# Side-chain edits in an antibody Fv modelled against YsaB

The target was the uncharacterized lipoprotein YsaB of Escherichia coli O157:H7: CSTPSPVQKAQRVKVDPLRSLNMEALCKDQAAKRYNTGEQKIDVTAFEQFQGSYEMRGYTFRKEQFVCSFDADGHFLHLSMR

The starting binder was an antibody Fv: VH: QVQLQESGPGLVKPSETLSLTCTVSGFEGKRYVDHWVRQAPGKGLEWLGVIDSGGVATYNTPFTSRLTISVDTSKNQFSLKLSSVTAADTAVYYCAREGQNHDMHWGQGTLVTVSS VL: EIVLTQSPDFQSVTPKEKVTITCRASQSVVFFLHWYQQKPDQSPKLLIKHASTLMSGIPSRFSGSGSGTDFTLTINSLEAEDAATYYCQQLYADPVTFGQGTKLEIK

Predicted starting complex, target first:
């Protein structure tokens, strides 16, 4: 039997201010394209740092939830629909 | 309307500390990055550094030893202190705020002259 | 440090003509590039954010294009009020840098 993976504890984010906004811009761009809407309709509500990655969570004006993943250097990796 | 206003002395003596404050009004949002930029007379724009609403700052490399940027979110203000100034620090100083929508809102600029 | 090189440095232009200003980055800035207009004794005015998004209140004769290292600001049908210095700015990597500026004058 496999055990479920423990939920990773979110750490306090001490990220270069510009990198944080840039990751948000990348995430909004990807979400707008994926959900076929404008970036002004996308809201990023959470930003978390893990070992080797970053995650941003948000939703569209239609309450569609998503997670953007980034590598340690702030490069966009993937948008997951939730 | 978002408005930014720089304030502080327009004349600073060499070797002293240049101190400026930017007051922001009309801005809606909890996440933003605040910039300081300067422009020497007849020259281009030079980025000094940034601070976010959580107090994390980064500085342009030539200024890391002399520059401090700070924030007072309760007063909706952010500040610049540049120590050990010389005539080369004479410039128009601009504050600016970048919101989550990546709009840049600029102050009108204030001339600071470094002179004996 | 990412160097932004604008071309041309200066241009004298007849009203109603098309103007193209380029900004070349020494390494990719993805789309993290802004265009500003600055008139004498005024603060920079954001025209275009993130390479191509026209700011509210900016006339539609202004447009931006490009990504990566090569970016273009276009003014279709220049007006007299467009005489100014134009700057590109990258916000992708520390330090934030500006191009050297392009001064436009009216013939």

The site centred on a helical stretch of YsaB, from Leu18 to Asp29, and the preceding loop bearing Asp16 and Pro17. Binder residues are marked HC (heavy chain) or LC (light chain) and numbered sequentially along each chain; unmarked residues belong to the target. All structures, and every judgement of binding, were computed rather than measured. Each step was compared with the baseline, the best design up to that point.

## HC Val33 to Thr, LC Phe31 to Tyr

HC Val33 lay against Pro17 and Leu21, and LC Phe31 against Ala25, Leu26 and Asp29. The edited binder was predicted to grip the target far less tightly. No reliable pose emerged, perhaps because both edits put hydroxyl groups into largely nonpolar contacts.

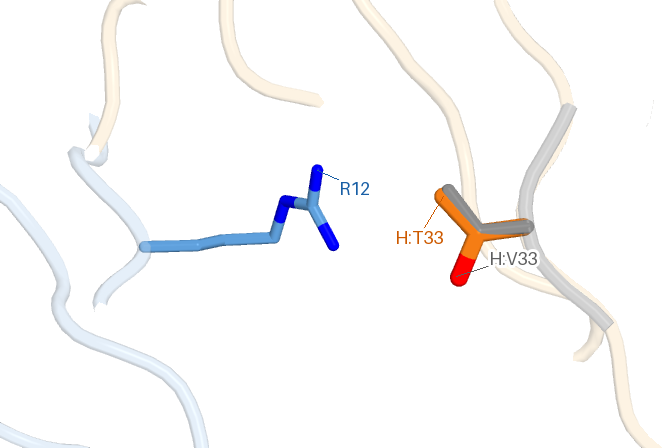
HC Val33 to Thr is shown with Arg12, with the old side chain gray, the new orange and target residues blue. These views use one predicted model apiece and draw its polar contacts as dashes; the description keeps to bonds found in a majority of the models.

## HC Val33 to Lys, LC Asp94 to Tyr

HC Val33 covered Pro17 and Leu21, while LC Asp94 sat near the like-charged Asp16. Predicted binding after these edits was much weaker. The binder could not be placed confidently; burying a charged lysine was a plausible but unisolated cause.

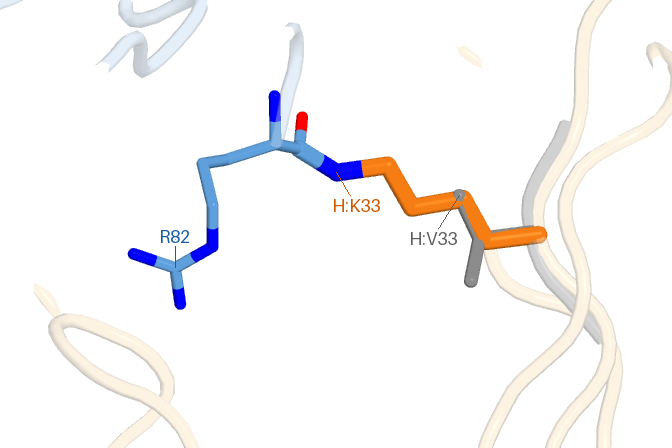
HC Val33 to Lys is shown with Arg82.

## HC Gly99 to Trp, LC Phe31 to Ile, LC Phe32 to Thr

HC Gly99 grazed Leu21, and the two LC phenylalanines together covered Asn22, Ala25, Leu26 and Asp29. In the model, these edits greatly weakened the interface. The pose became uncertain, possibly through the loss of both rings or crowding by tryptophan.

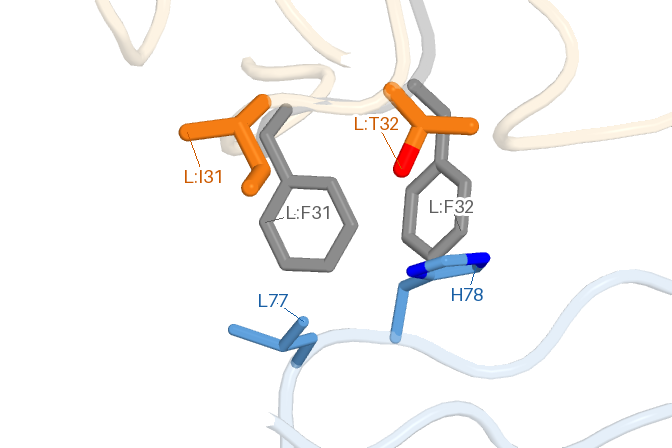
LC Phe32 to Thr and LC Phe31 to Ile appear with Leu77 and His78.

## HC Asp52 to Ile

HC Asp52, in CDR-H2, rested on Pro17. The isoleucine variant's predicted affinity sank below the baseline. Isoleucine kept that contact and LC Val96 reached Leu18, but HC Val56 left Pro17, suggesting that the branched side chain disturbed its neighbour.

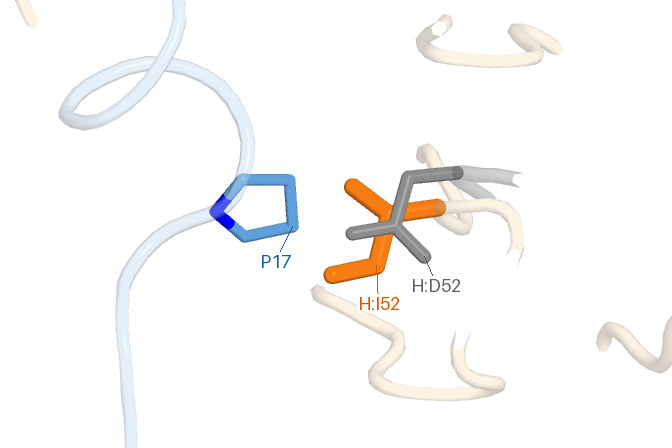
HC Asp52 to Ile is shown with Pro17.

## HC Thr58 to Asn, LC Phe32 to Tyr

HC Thr58 skirted Asp16 and Pro17, while LC Phe32 contacted Asn22, Ala25 and Leu26. According to the model, the pair lowered affinity. Asparagine met Pro17, but tyrosine retained only Asn22 and HC His102 lost Leu21 and Ala25, so poorer helix coverage may have been responsible.

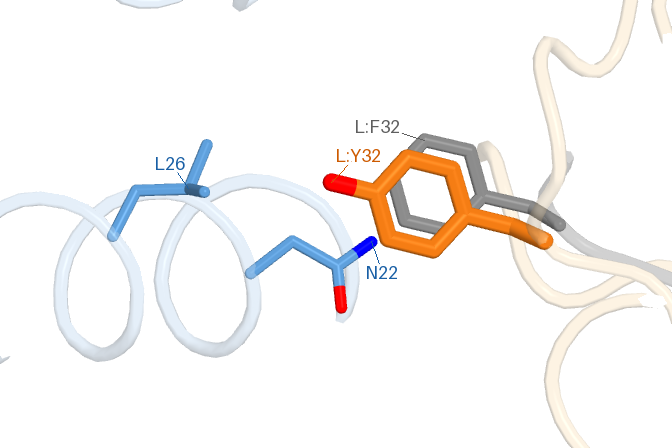
LC Phe32 to Tyr appears with Asn22 and Leu26.

## HC His35 to Met, HC Gln100 to Asn, LC Val96 to Ile

HC His35 and LC Val96 scarcely reached Leu18, and HC Gln100 hydrogen-bonded to Glu24. Under these edits the modelled interface became stronger, and all three were carried forward. Asparagine kept the Glu24 bond and added a backbone hydrogen bond with Lys28, the longer isoleucine packed against Leu18, and methionine made no steady target contact. Either new contact could have contributed.

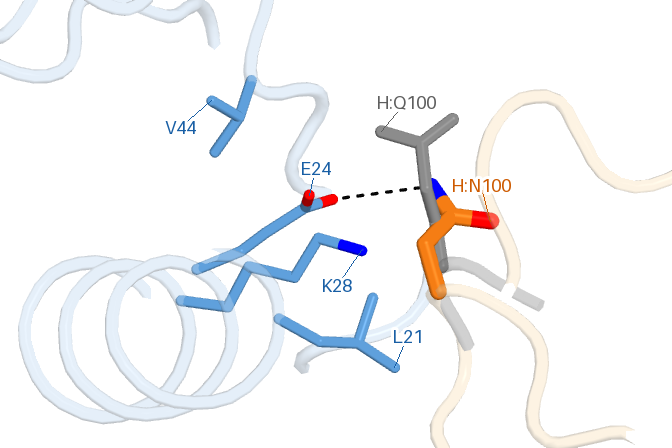
HC Gln100 to Asn appears with Leu21, Glu24, Lys28 and Val44.

## LC His50 to Trp, LC Leu91 to His

LC His50 brushed Ala25, and LC Leu91 bonded to Asn22 through its backbone. This form was expected to hold the target far less tightly. No dependable pose resulted; the bulkier rings may have crowded the helix.

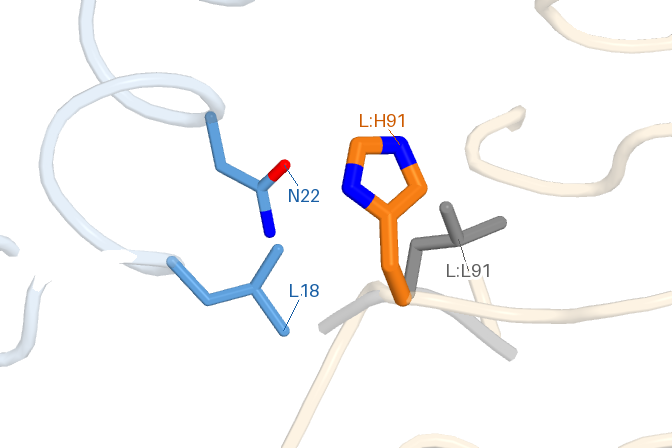
LC Leu91 to His is shown with Leu18 and Asn22.

## LC Phe32 to Leu

LC Phe32, in CDR-L1, spanned Asn22, Ala25 and Leu26. Computed binding with leucine was weaker. Leucine reached only Asn22 and LC Phe31 lost Ala25, although LC Val30 gained Leu26. The flat phenyl ring apparently covered this surface better than a branched chain.

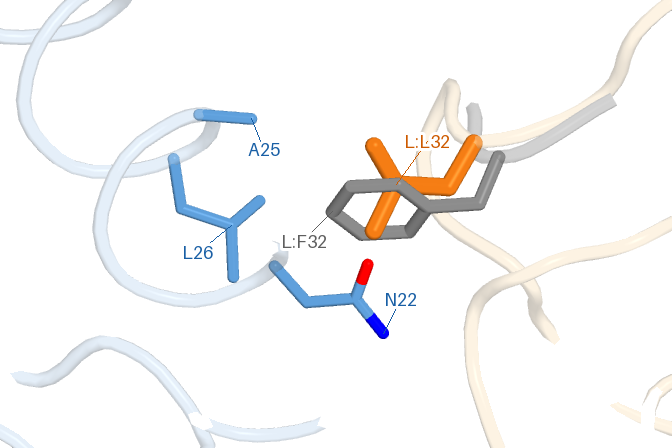
LC Phe32 to Leu appears with Asn22, Ala25 and Leu26.

## HC Val33 to Thr, HC His102 to Tyr, LC Val30 to Leu

HC Val33 touched Pro17 and Leu21, HC His102 lay on Leu21 and Ala25, and LC Val30 grazed Leu26. The model indicated a greatly weakened interface. Without a credible pose the cause remained open, though the polar threonine, shared with the first step, was a suspect.

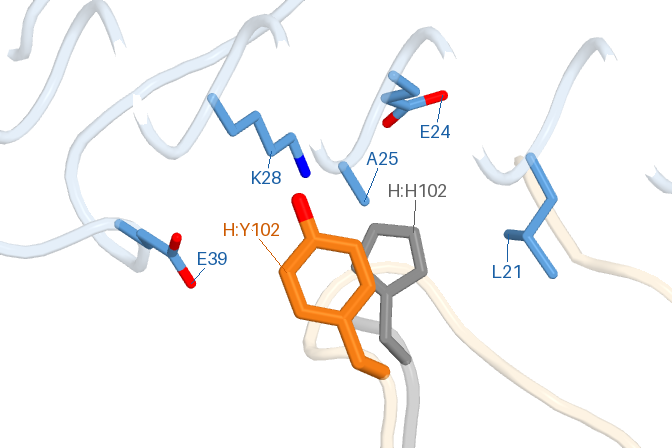
HC His102 to Tyr appears with Leu21, Glu24, Ala25 and Lys28.

## LC Ile96 to His

LC Ile96, in CDR-L3, packed against Leu18. The histidine variant's computed affinity fell far below the baseline. Histidine still touched Leu18, but LC Tyr92 lost its backbone bond to Asn22. A polar ring probably suited the leucine poorly and unsettled the binder's loop.

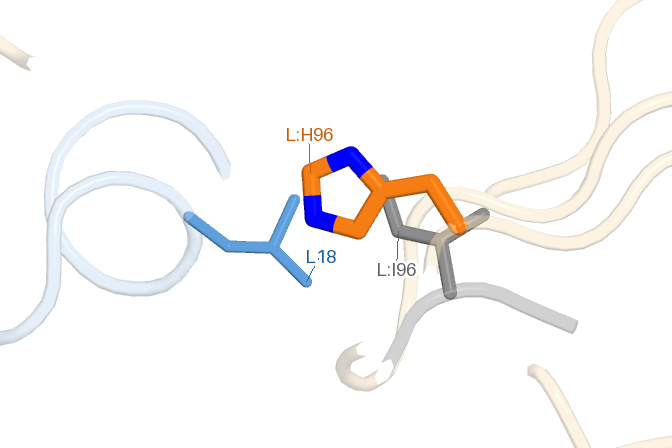
LC Ile96 to His is shown with Leu18.

## HC Thr58 to Val, HC His102 to Tyr

HC Thr58 lay at the margin of Asp16 and Pro17, and HC His102 rested on Leu21 and Ala25. According to the model, the pair raised affinity, and both edits entered the baseline. Valine settled against Pro17, while tyrosine kept histidine's packing and hydrogen-bonded to the backbone of Leu21 and Ala25. Either could have helped, and tyrosine's earlier poor showing probably reflected its accompanying edits.

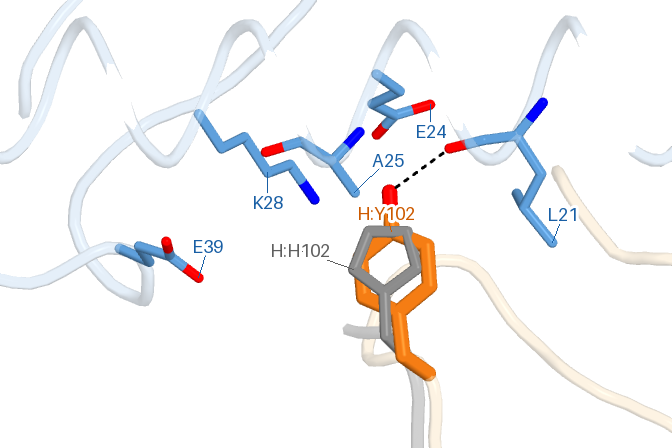
HC His102 to Tyr is shown with Leu21, Glu24, Ala25 and Lys28.

## HC Val56 to Glu, LC Ala93 to Leu

HC Val56 leaned on Pro17, whereas LC Ala93 had no steady target contact. Under these edits the predicted interface became weaker. Glutamate only skimmed Val15 and Pro17, leucine hardly reached Leu18, and LC Phe31 lost Ala25 and Asp29. An acid may have been a poor partner for the nonpolar proline.

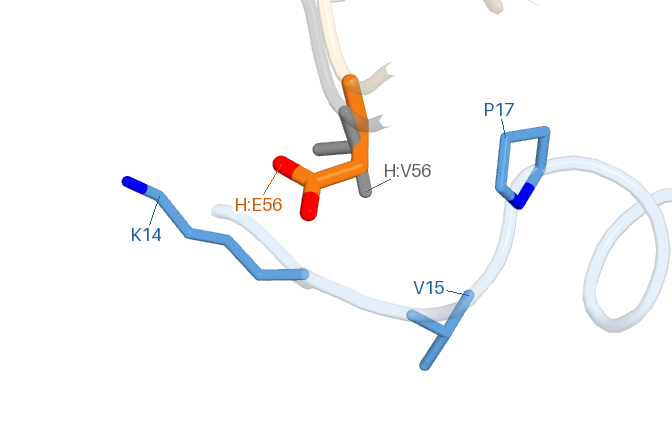
HC Val56 to Glu appears with Lys14, Val15 and Pro17.

## HC Val33 to Thr, LC Phe31 to Tyr, LC Asp94 to Thr

HC Val33 bridged Pro17 and Leu21, LC Phe31 covered Ala25, Leu26 and Asp29, and LC Asp94 faced Asp16. This form was predicted to grip less tightly. HC Thr33 lost Pro17, and LC Tyr31 hydrogen-bonded to Asp29 but lost Ala25. LC Thr94 bonded to Asp16 and touched Leu18, yet the lost packing seemingly outweighed these gains.

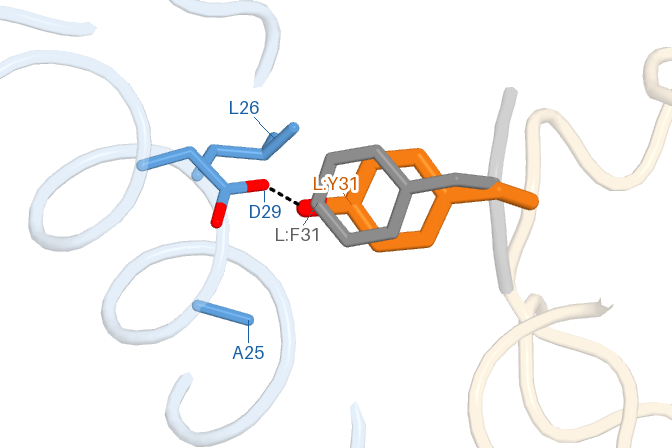
LC Phe31 to Tyr appears with Ala25, Leu26 and Asp29.

## HC Val56 to Gln, LC Phe31 to Trp

HC Val56 contacted Pro17, and LC Phe31 lay across Ala25, Leu26 and Asp29. Modelled binding after these edits was weaker. Glutamine kept Pro17 and bonded to the Val15 backbone, but tryptophan missed Ala25, and LC Tyr92 lost a hydrogen bond to His75. The larger ring perhaps fitted the helix less closely.

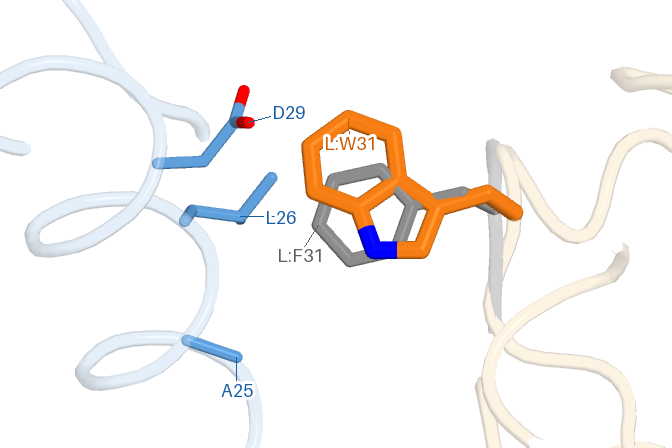
LC Phe31 to Trp is shown with Ala25, Leu26 and Asp29.

## HC Asp52 to Ile, HC Val56 to Arg, HC Val58 to His

All three original CDR-H2 residues touched Pro17. In the model, the edits left interface strength about level, and the baseline was retained. The pose shifted: arginine bonded to the Val15 backbone and histidine to Asp16, while HC Val33 and HC Val50 left Pro17 and HC Asn100 lost its Glu24 bond. Gains and losses appeared to cancel.

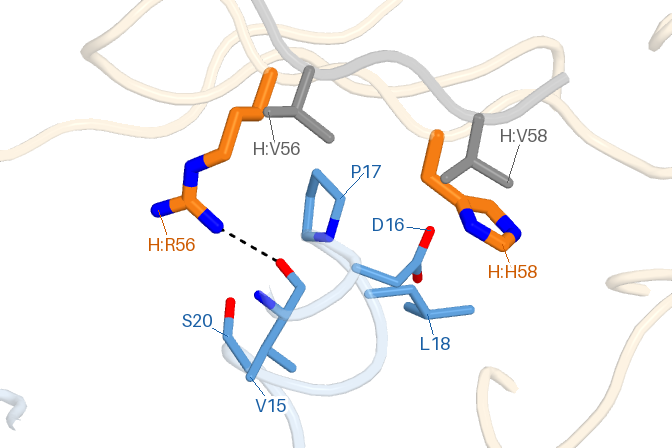
HC Val58 to His and HC Val56 to Arg appear with Val15, Asp16, Pro17 and Leu18.

## HC Gly99 to Asp, HC Asn100 to Asp

In CDR-H3, HC Gly99 brushed Leu21, and HC Asn100 bonded to Glu24 and Lys28. The variant's expected affinity dropped below the baseline. Both aspartates made only marginal contact, and HC Tyr102 lost its bond to the Leu21 backbone. Repulsion from Glu24 was a likely cause.

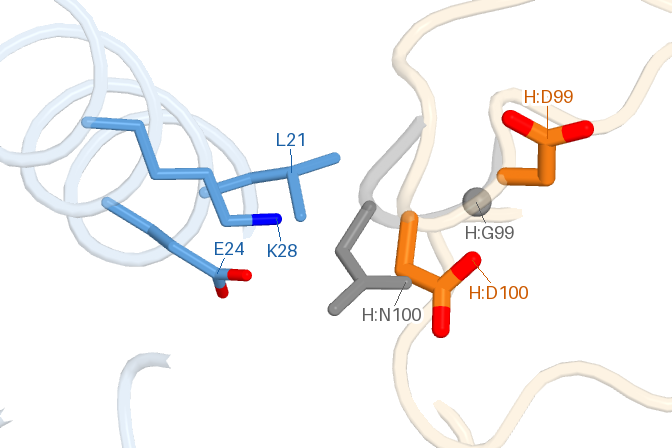
HC Asn100 to Asp and HC Gly99 to Asp appear with Leu21, Glu24 and Lys28.

## LC Asp94 to Thr

LC Asp94, in CDR-L3, held its negative charge close to Asp16. According to the model, threonine slightly raised affinity, and it was kept. It hydrogen-bonded to Asp16 and packed against Leu18, probably exchanging a repulsion for a modest attraction.

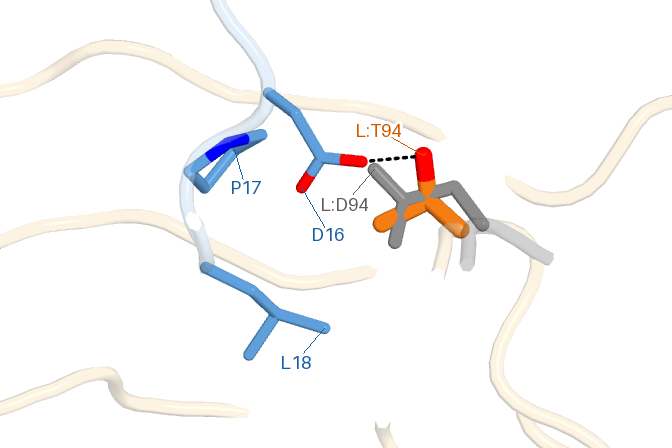
LC Asp94 to Thr appears with Asp16, Pro17 and Leu18.

## The resulting design and the target's preferences

The best design combined HC His35 to Met, HC Thr58 to Val, HC Gln100 to Asn, HC His102 to Tyr, LC Asp94 to Thr and LC Val96 to Ile. Its interface was modelled confidently, and its predicted binding far surpassed that of the start.

Its sequence was: VH: QVQLQESGPGLVKPSETLSLTCTVSGFEGKRYVDMWVRQAPGKGLEWLGVIDSGGVAVYNTPFTSRLTISVDTSKNQFSLKLSSVTAADTAVYYCAREGNNYDMHWGQGTLVTVSS VL: EIVLTQSPDFQSVTPKEKVTITCRASQSVVFFLHWYQQKPDQSPKLLIKHASTLMSGIPSRFSGSGSGTDFTLTINSLEAEDAATYYCQQLYATPITFGQGTKLEIK

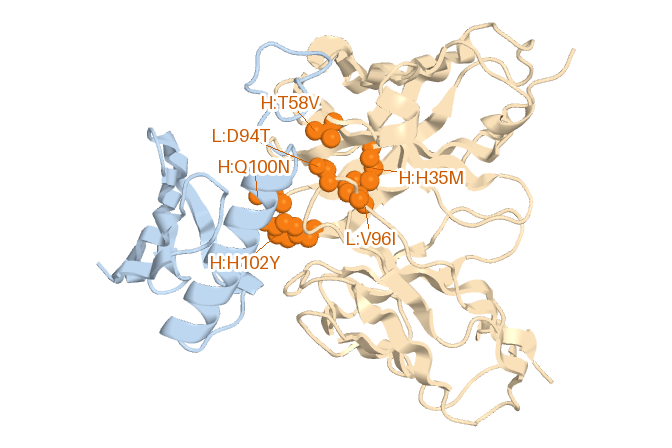
The final complex is shown with the target pale blue, the binder pale orange and the edited side chains as orange spheres.

The predictions favoured compact nonpolar side chains against Pro17, Leu18 and Leu21, notably HC Val33 and LC Ile96, and plain phenyl rings at LC positions 31 and 32 over Ala25 and Leu26. Around this packing they favoured neutral hydrogen-bonding groups: HC Asn100 at Glu24, HC Tyr102 at the helix backbone and LC Thr94 at Asp16, although only the last was tested alone. The best design also retained HC Asp52 against Pro17, the HC Arg31 salt bridge to Glu24, and backbone bonds from LC Leu91 and LC Tyr92 to Asn22.

Single edits argued against histidine at LC 96, leucine at LC 32 and, on its own, isoleucine at HC 52. Less directly, the predictions for combined edits disfavoured polar residues at HC 33, replacements for LC Phe31, bulkier rings at LC 50 and 91, and added acids near Pro17 or Glu24.